A lone histidine sits among the strand residues that form the binding site of this SRPBCC family protein from Azospirillum. Its strand leads into a loop bearing serine, arginine, isoleucine and aspartate, and a charged helix borders the site. Variants of a 70-residue helical minibinder were ranked against this surface, each compared with the best design so far, called the reference. All structures and all effects of mutation were computational predictions, not measurements.

Target sequence: MPLVTATSHLPVPARRVWPLVRWNGALGDWYPGAVSVIVEGAGKGALRRLRLYDGAPVVHRLEHVSRIDDAYTYAVVEGPYPVADLLAQIRLRADGERQAALDWTATFRPLSTHPNQGAEAEAERFVRDLYDAGMARLRSLLQP

Starting binder: MSEDVRRTIAHLAKLVREFLRVAAAGGPTALEELADLAIDIQITVYFLPGMIKKEKRRRAFLRRNGLPVD

Predicted starting complex, target first:
């Protein structure tokens, strides 16, 4: 199963990062293309509904919140993405008192089930580009 | 071994240590805590095959091009 991990090292403490990236965080400020974010419900099974600039909906479902770390796992149950079964995790790590590291990991399948080797690489590139764009926006918002 | 594989293995070890600590200590919330930690372990293990596959592809590429693996 294809997997992408994007990691960003941020020159701010973890406490500055978490309000943007936590499940019910300010995703509208950094998630690629998002113009609005609404969270429905609480805990496992909660939905996070995003509206993109072009009007397309993206829907996340919360699968698990880590007991011991600043981390959560969610499924992408709807979106204009060329992938299926997208399961993602956000994990925030403190790196001393003045720095943090953010990991954004996903597993997925390409929508096409062809034996076309390019489909998997294209899906990986799409998810990489999506996550790199979000990370770039987060870095621009989080300056010491 | 890639950094994401190493980090994930280390995180799995941390989860298992916490699971065993809760199991030994007991208490009124222990079963709920164990169930929650078990799910976190499941998710952590679920990501590992993809990370390992990515590392195997990286190593195969390096060997094919006559480059050092580690």

## Step 1: D40Q

Asp40, in the binder's second helix, lay against target His64 and hydrogen-bonded to Ser66. With glutamine there, the design scored far below the reference. Gln40 kept both contacts, but the first helix lost the bonds from His11 and Lys14 to target Asp69. The longer, neutral side chain may have disturbed the fit against the loop.

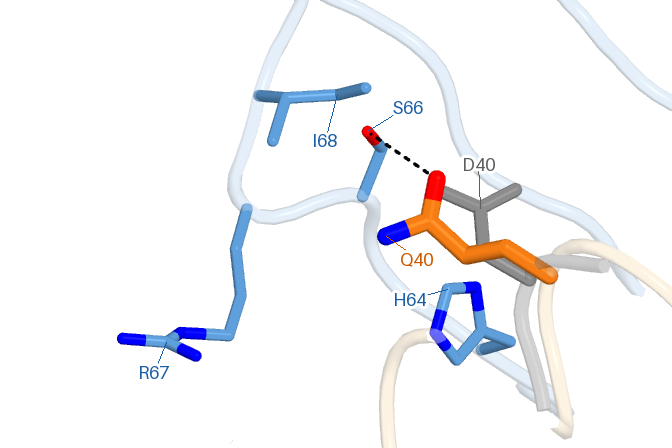
D40Q beside target His64, Ser66, Arg67 and Ile68, with the old side chain gray, the new one orange and target residues blue. Throughout, dashed lines are the polar contacts of just the one model drawn; some don't hold up in repeat predictions, and the text doesn't count them.

## Step 2: R57L

Further along the second helix, Arg57 formed salt bridges with target Glu120 and Glu124. Mutation to leucine left predicted binding about the same. Leu57 found no lasting partner, suggesting that these ion pairs added little, as is common where water competes for the charges.

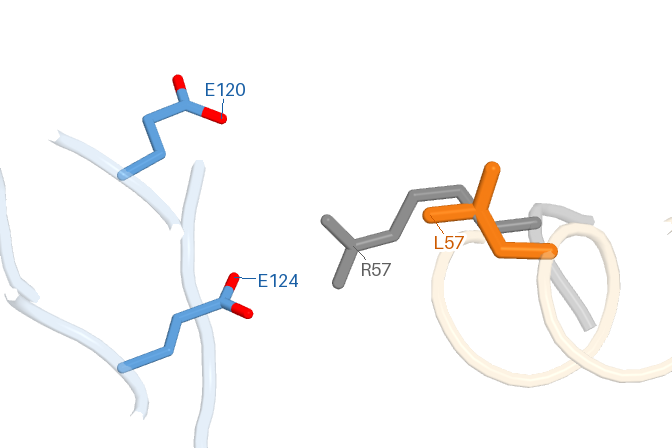
R57L with target Glu120 and Glu124.

## Step 3: Y46H

Histidine replaced Tyr46, a second-helix residue resting on target Leu87. The variant was predicted to bind more tightly and became the reference. His46 still touched Leu87, reached target Met1 and Thr107, and hydrogen-bonded to the threonine. A smaller ring with polar nitrogens probably suited this partly polar patch.

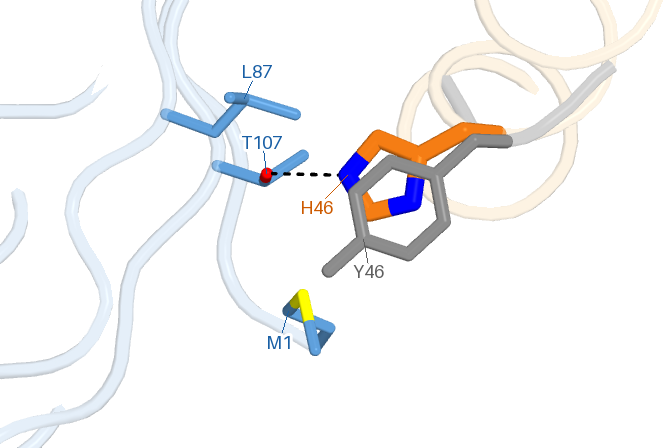
Y46H with target Met1, Leu87 and Thr107.

## Step 4: F47R

The binder's neighbouring Phe47 spread over target Leu3, Gln89, Thr105, Ala106 and Thr107. An arginine in its place scored level with the reference and was not kept. The binder shifted, and Arg47 retained Leu3 and Thr105 while hydrogen-bonding to target Thr5 and pairing with Asp103. These polar gains may have offset the reduced packing and the nearby positive charge of target Arg91.

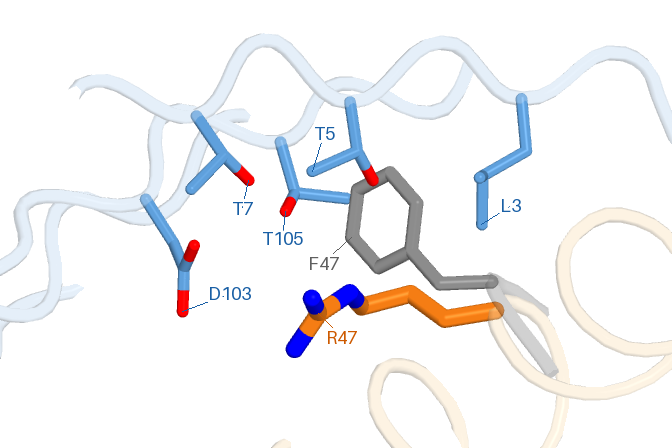
F47R with target Leu3, Thr5, Asp103 and Thr105, the old binder overlaid on the new pose.

## Step 5: D36N

Asp36, in the second helix, made a salt bridge with target Arg67 and a backbone hydrogen bond to His64. Its amide counterpart gave a better predicted binder, and the mutation was carried forward with Y46H. Asn36 stayed against Arg67 and hydrogen-bonded to the target backbone at Val65 and Arg67. Unlike a carboxylate, an amide can donate hydrogen bonds as well as accept them, which likely matched the main chain here.

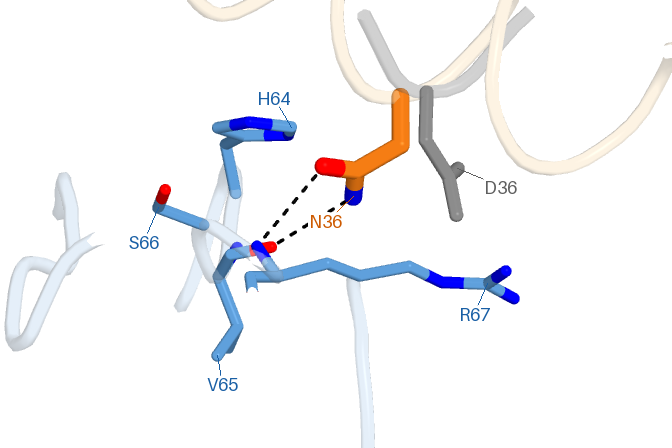
D36N with target His64, Val65, Ser66 and Arg67.

## Step 6: E32D

Binder Glu32, early in the second helix, only grazed target Arg67. Shortening it to aspartate made no appreciable difference to the ranking, and the reference stood. Asp32 was equally peripheral, so its length probably mattered little.

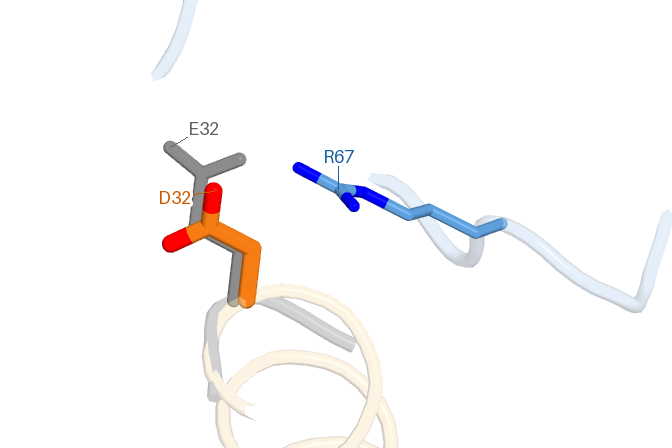
E32D with target Arg67.

## Step 7: K54G

Lys54 of the second helix leaned on target Leu3, close to the similarly charged Arg128. The glycine variant scored on a par with the reference and was set aside. Gly54 had no persistent contact, so lost packing and relieved repulsion may have cancelled, or both may have been minor.

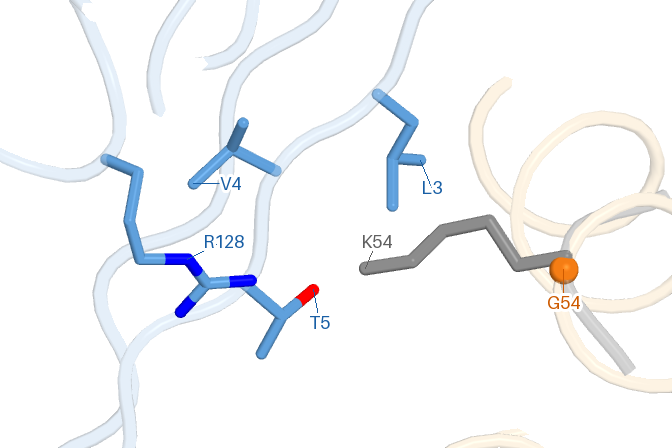
K54G with target Leu3, Val4, Thr5 and Arg128.

## Step 8: H11Q

In the first helix, His11 hydrogen-bonded to target Asp69 and lay along Arg91. The glutamine variant was predicted to bind about as tightly, leaving histidine in the reference. Gln11 reproduced both interactions, implying that a hydrogen-bond donor of similar reach could stand in for the ring.

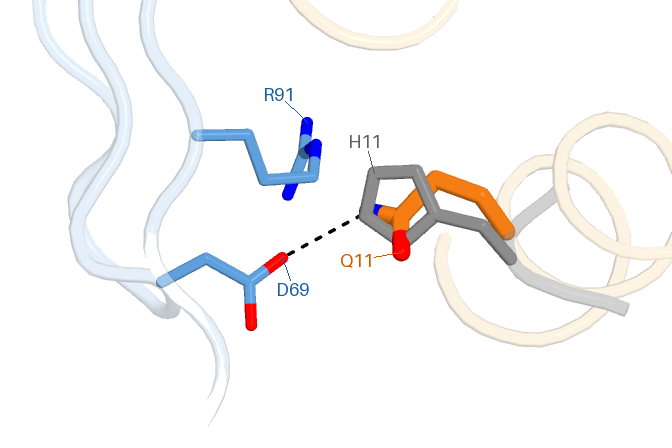
H11Q with target Asp69 and Arg91.

## Step 9: K54R

This mutation put arginine in place of binder Lys54, which touched target Leu3 near Arg128. Predicted binding hardly moved, and lysine stayed. Arg54 lost the Leu3 contact while remaining near the like charge. Taken with the glycine result, this suggested that the position contributed little.

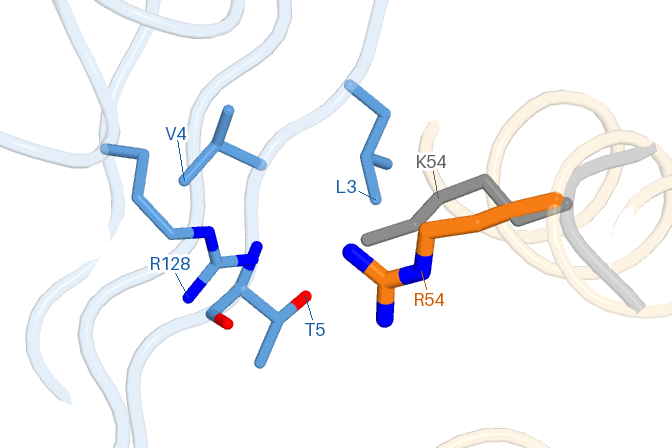
K54R with target Leu3, Val4, Thr5 and Arg128.

## Step 10: K14N

The first helix's Lys14 formed a salt bridge with target Asp69. Asparagine made neither a better nor a poorer predicted binder and was not adopted. Asn14 made no regular contact, so the bridge appeared dispensable, and its loss alone was unlikely to explain step 1.

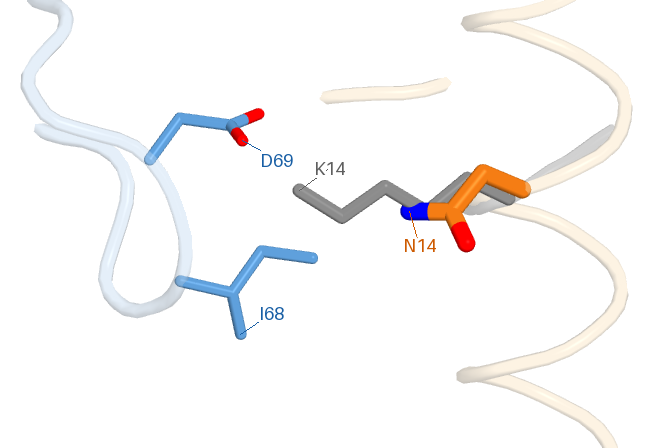
K14N with target Ile68 and Asp69.

## Step 11: D4T

Near the binder's amino terminus, Asp4 rested against target Thr5. Threonine scored much like the reference, which was retained. Thr4 made the same contact, which apparently needed no negative charge.

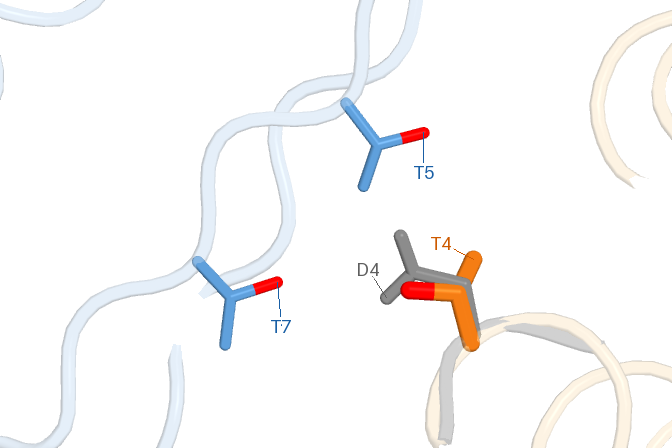
D4T with target Thr5 and Thr7.

## Step 12: I43Q

Ile43, a turn beyond Asp40 in the second helix, sat against target His64 and Thr73. The glutamine variant was predicted to bind far more weakly. Gln43 touched the same residues, although binder Arg7 lost its hydrogen bond to target Thr7. The likely cost was chemical: a flexible amide, which is costly to strip of water, had replaced a branched hydrophobic group against the sheet.

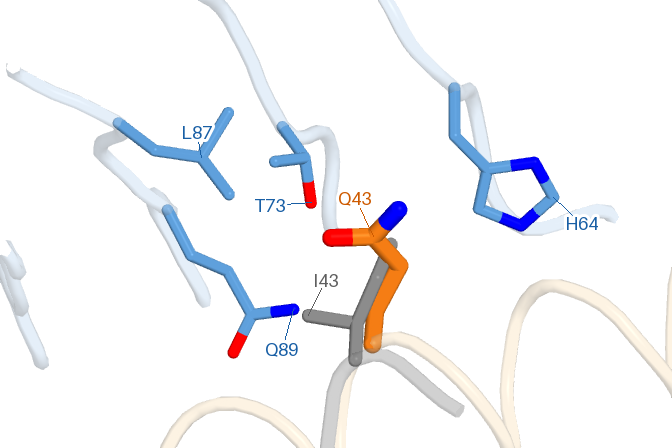
I43Q with target His64, Thr73, Leu87 and Gln89.

## Step 13: F47V

In the reference, binder Phe47 covered target Leu3, Gln89, Thr105 and Thr107. Valine gave a poorer predicted binder. Val47 reached only Leu3, the binder moved, and its Arg7 lost bonds to target Thr7 and Asp103. Since arginine had been tolerated here, the position seemed to need reach across the sheet more than aromaticity itself.

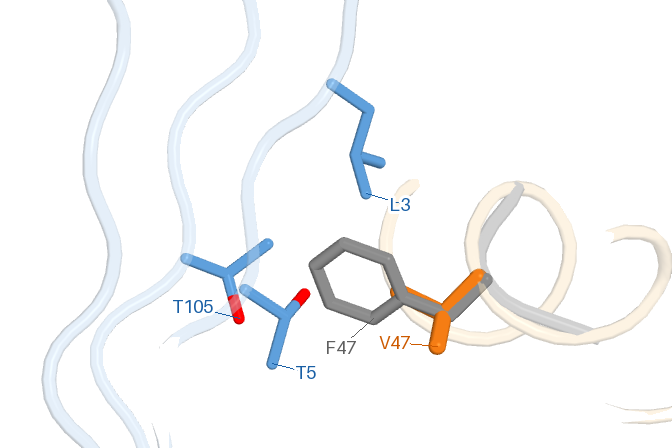
F47V with target Leu3, Thr5 and Thr105, the old binder overlaid on the new pose.

## Step 14: R7P+E18R+D40Q

In the first helix, Arg7 bonded to target Thr7 and Asp103 and lay against Arg93, while Glu18 touched target Ile68. In the second, Asp40 hydrogen-bonded to target His64 and Ser66. Mutated to proline, arginine and glutamine respectively, they yielded a design that scored far below the reference. It could not be placed reliably on the target, so its contacts were unknown. D40Q had been very costly alone, and proline tends to disrupt helices, but the individual contributions could not be separated.

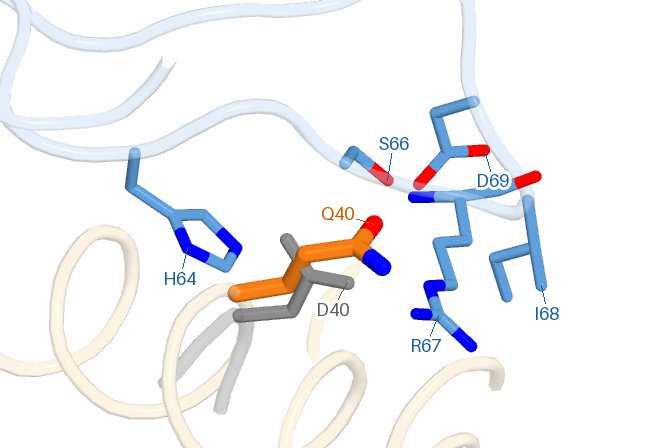
D40Q with target His64, Ser66, Arg67, Ile68 and Asp69, the variant overlaid on the earlier design's pose.

## Step 15: E32G

Glycine replaced binder Glu32, which made only glancing contact with target Arg67. The prediction was essentially unchanged, and glutamate was kept. Gly32 remained at the fringe, agreeing with step 6 that little seemed to depend on this side chain.

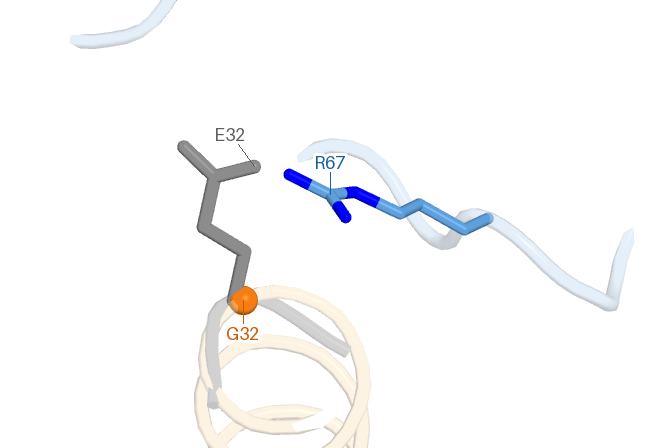
E32G with target Arg67.

## Step 16: I39T+E55D+F61R

Of these second-helix residues, Ile39 contacted target His64, whereas Glu55 and Phe61 had no consistent target partner. The combined variant scored above the reference and replaced it. Thr39 still touched His64, and neither Asp55 nor Arg61 engaged the target steadily. Nearby, binder Asn36 gained contact with target Ser66, and binder Asp40 lay close to the like charge of target Asp69. These contacts did not clearly explain the gain, and no single mutation could be credited.

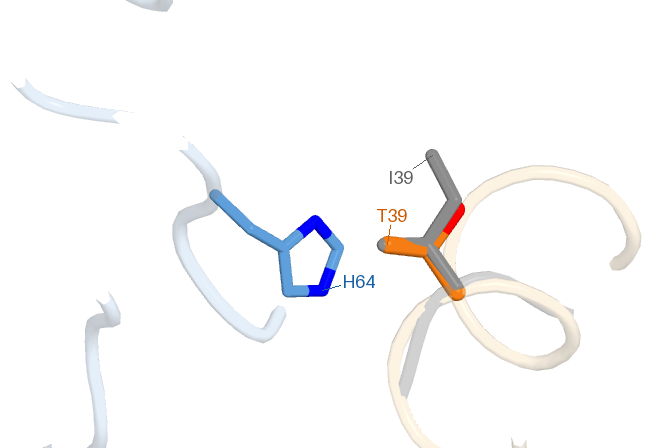
I39T with target His64.

## The preferred design

The best design overall carried D36N+I39T+Y46H+E55D+F61R. It was predicted to bind far more tightly than the start, with a confidently modelled interface.

Final binder: MSEDVRRTIAHLAKLVREFLRVAAAGGPTALEELANLATDIQITVHFLPGMIKKDKRRRARLRRNGLPVD

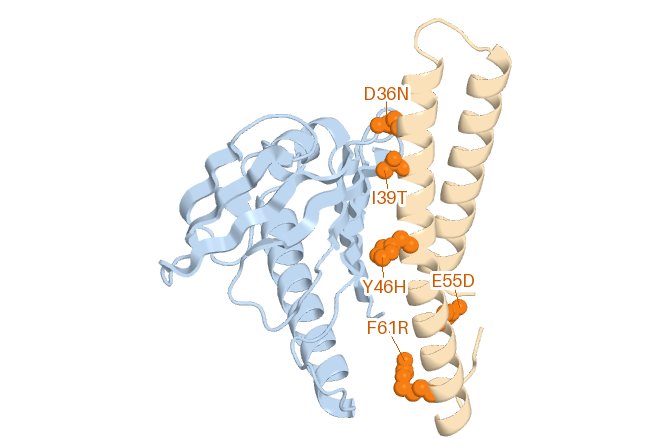
The final complex, with the target pale blue, the binder pale orange and side chains that differ from the start as orange spheres.

## What the target favored

The predictions placed most weight on one face of the binder's second helix. They favored a short carboxylate at position 40, bonded to target His64 and Ser66, and a hydrophobic isoleucine at 43, against target His64 and Thr73. Asparagine was preferred at 36, where it engaged the target backbone, and histidine at 46, where it bonded to target Thr107. Position 47 called for a side chain large enough to span target Leu3 and Thr105, with phenylalanine and arginine both serving. Threonine at 39 was supported only in combination with E55D+F61R.

Binder positions 4, 14, 32, 54 and 57 tolerated the mutations tried, even where salt bridges were lost, and position 11 accepted another hydrogen-bond donor for target Asp69. The predictions argued against glutamine at 40 or 43 and against a side chain as short as valine at 47.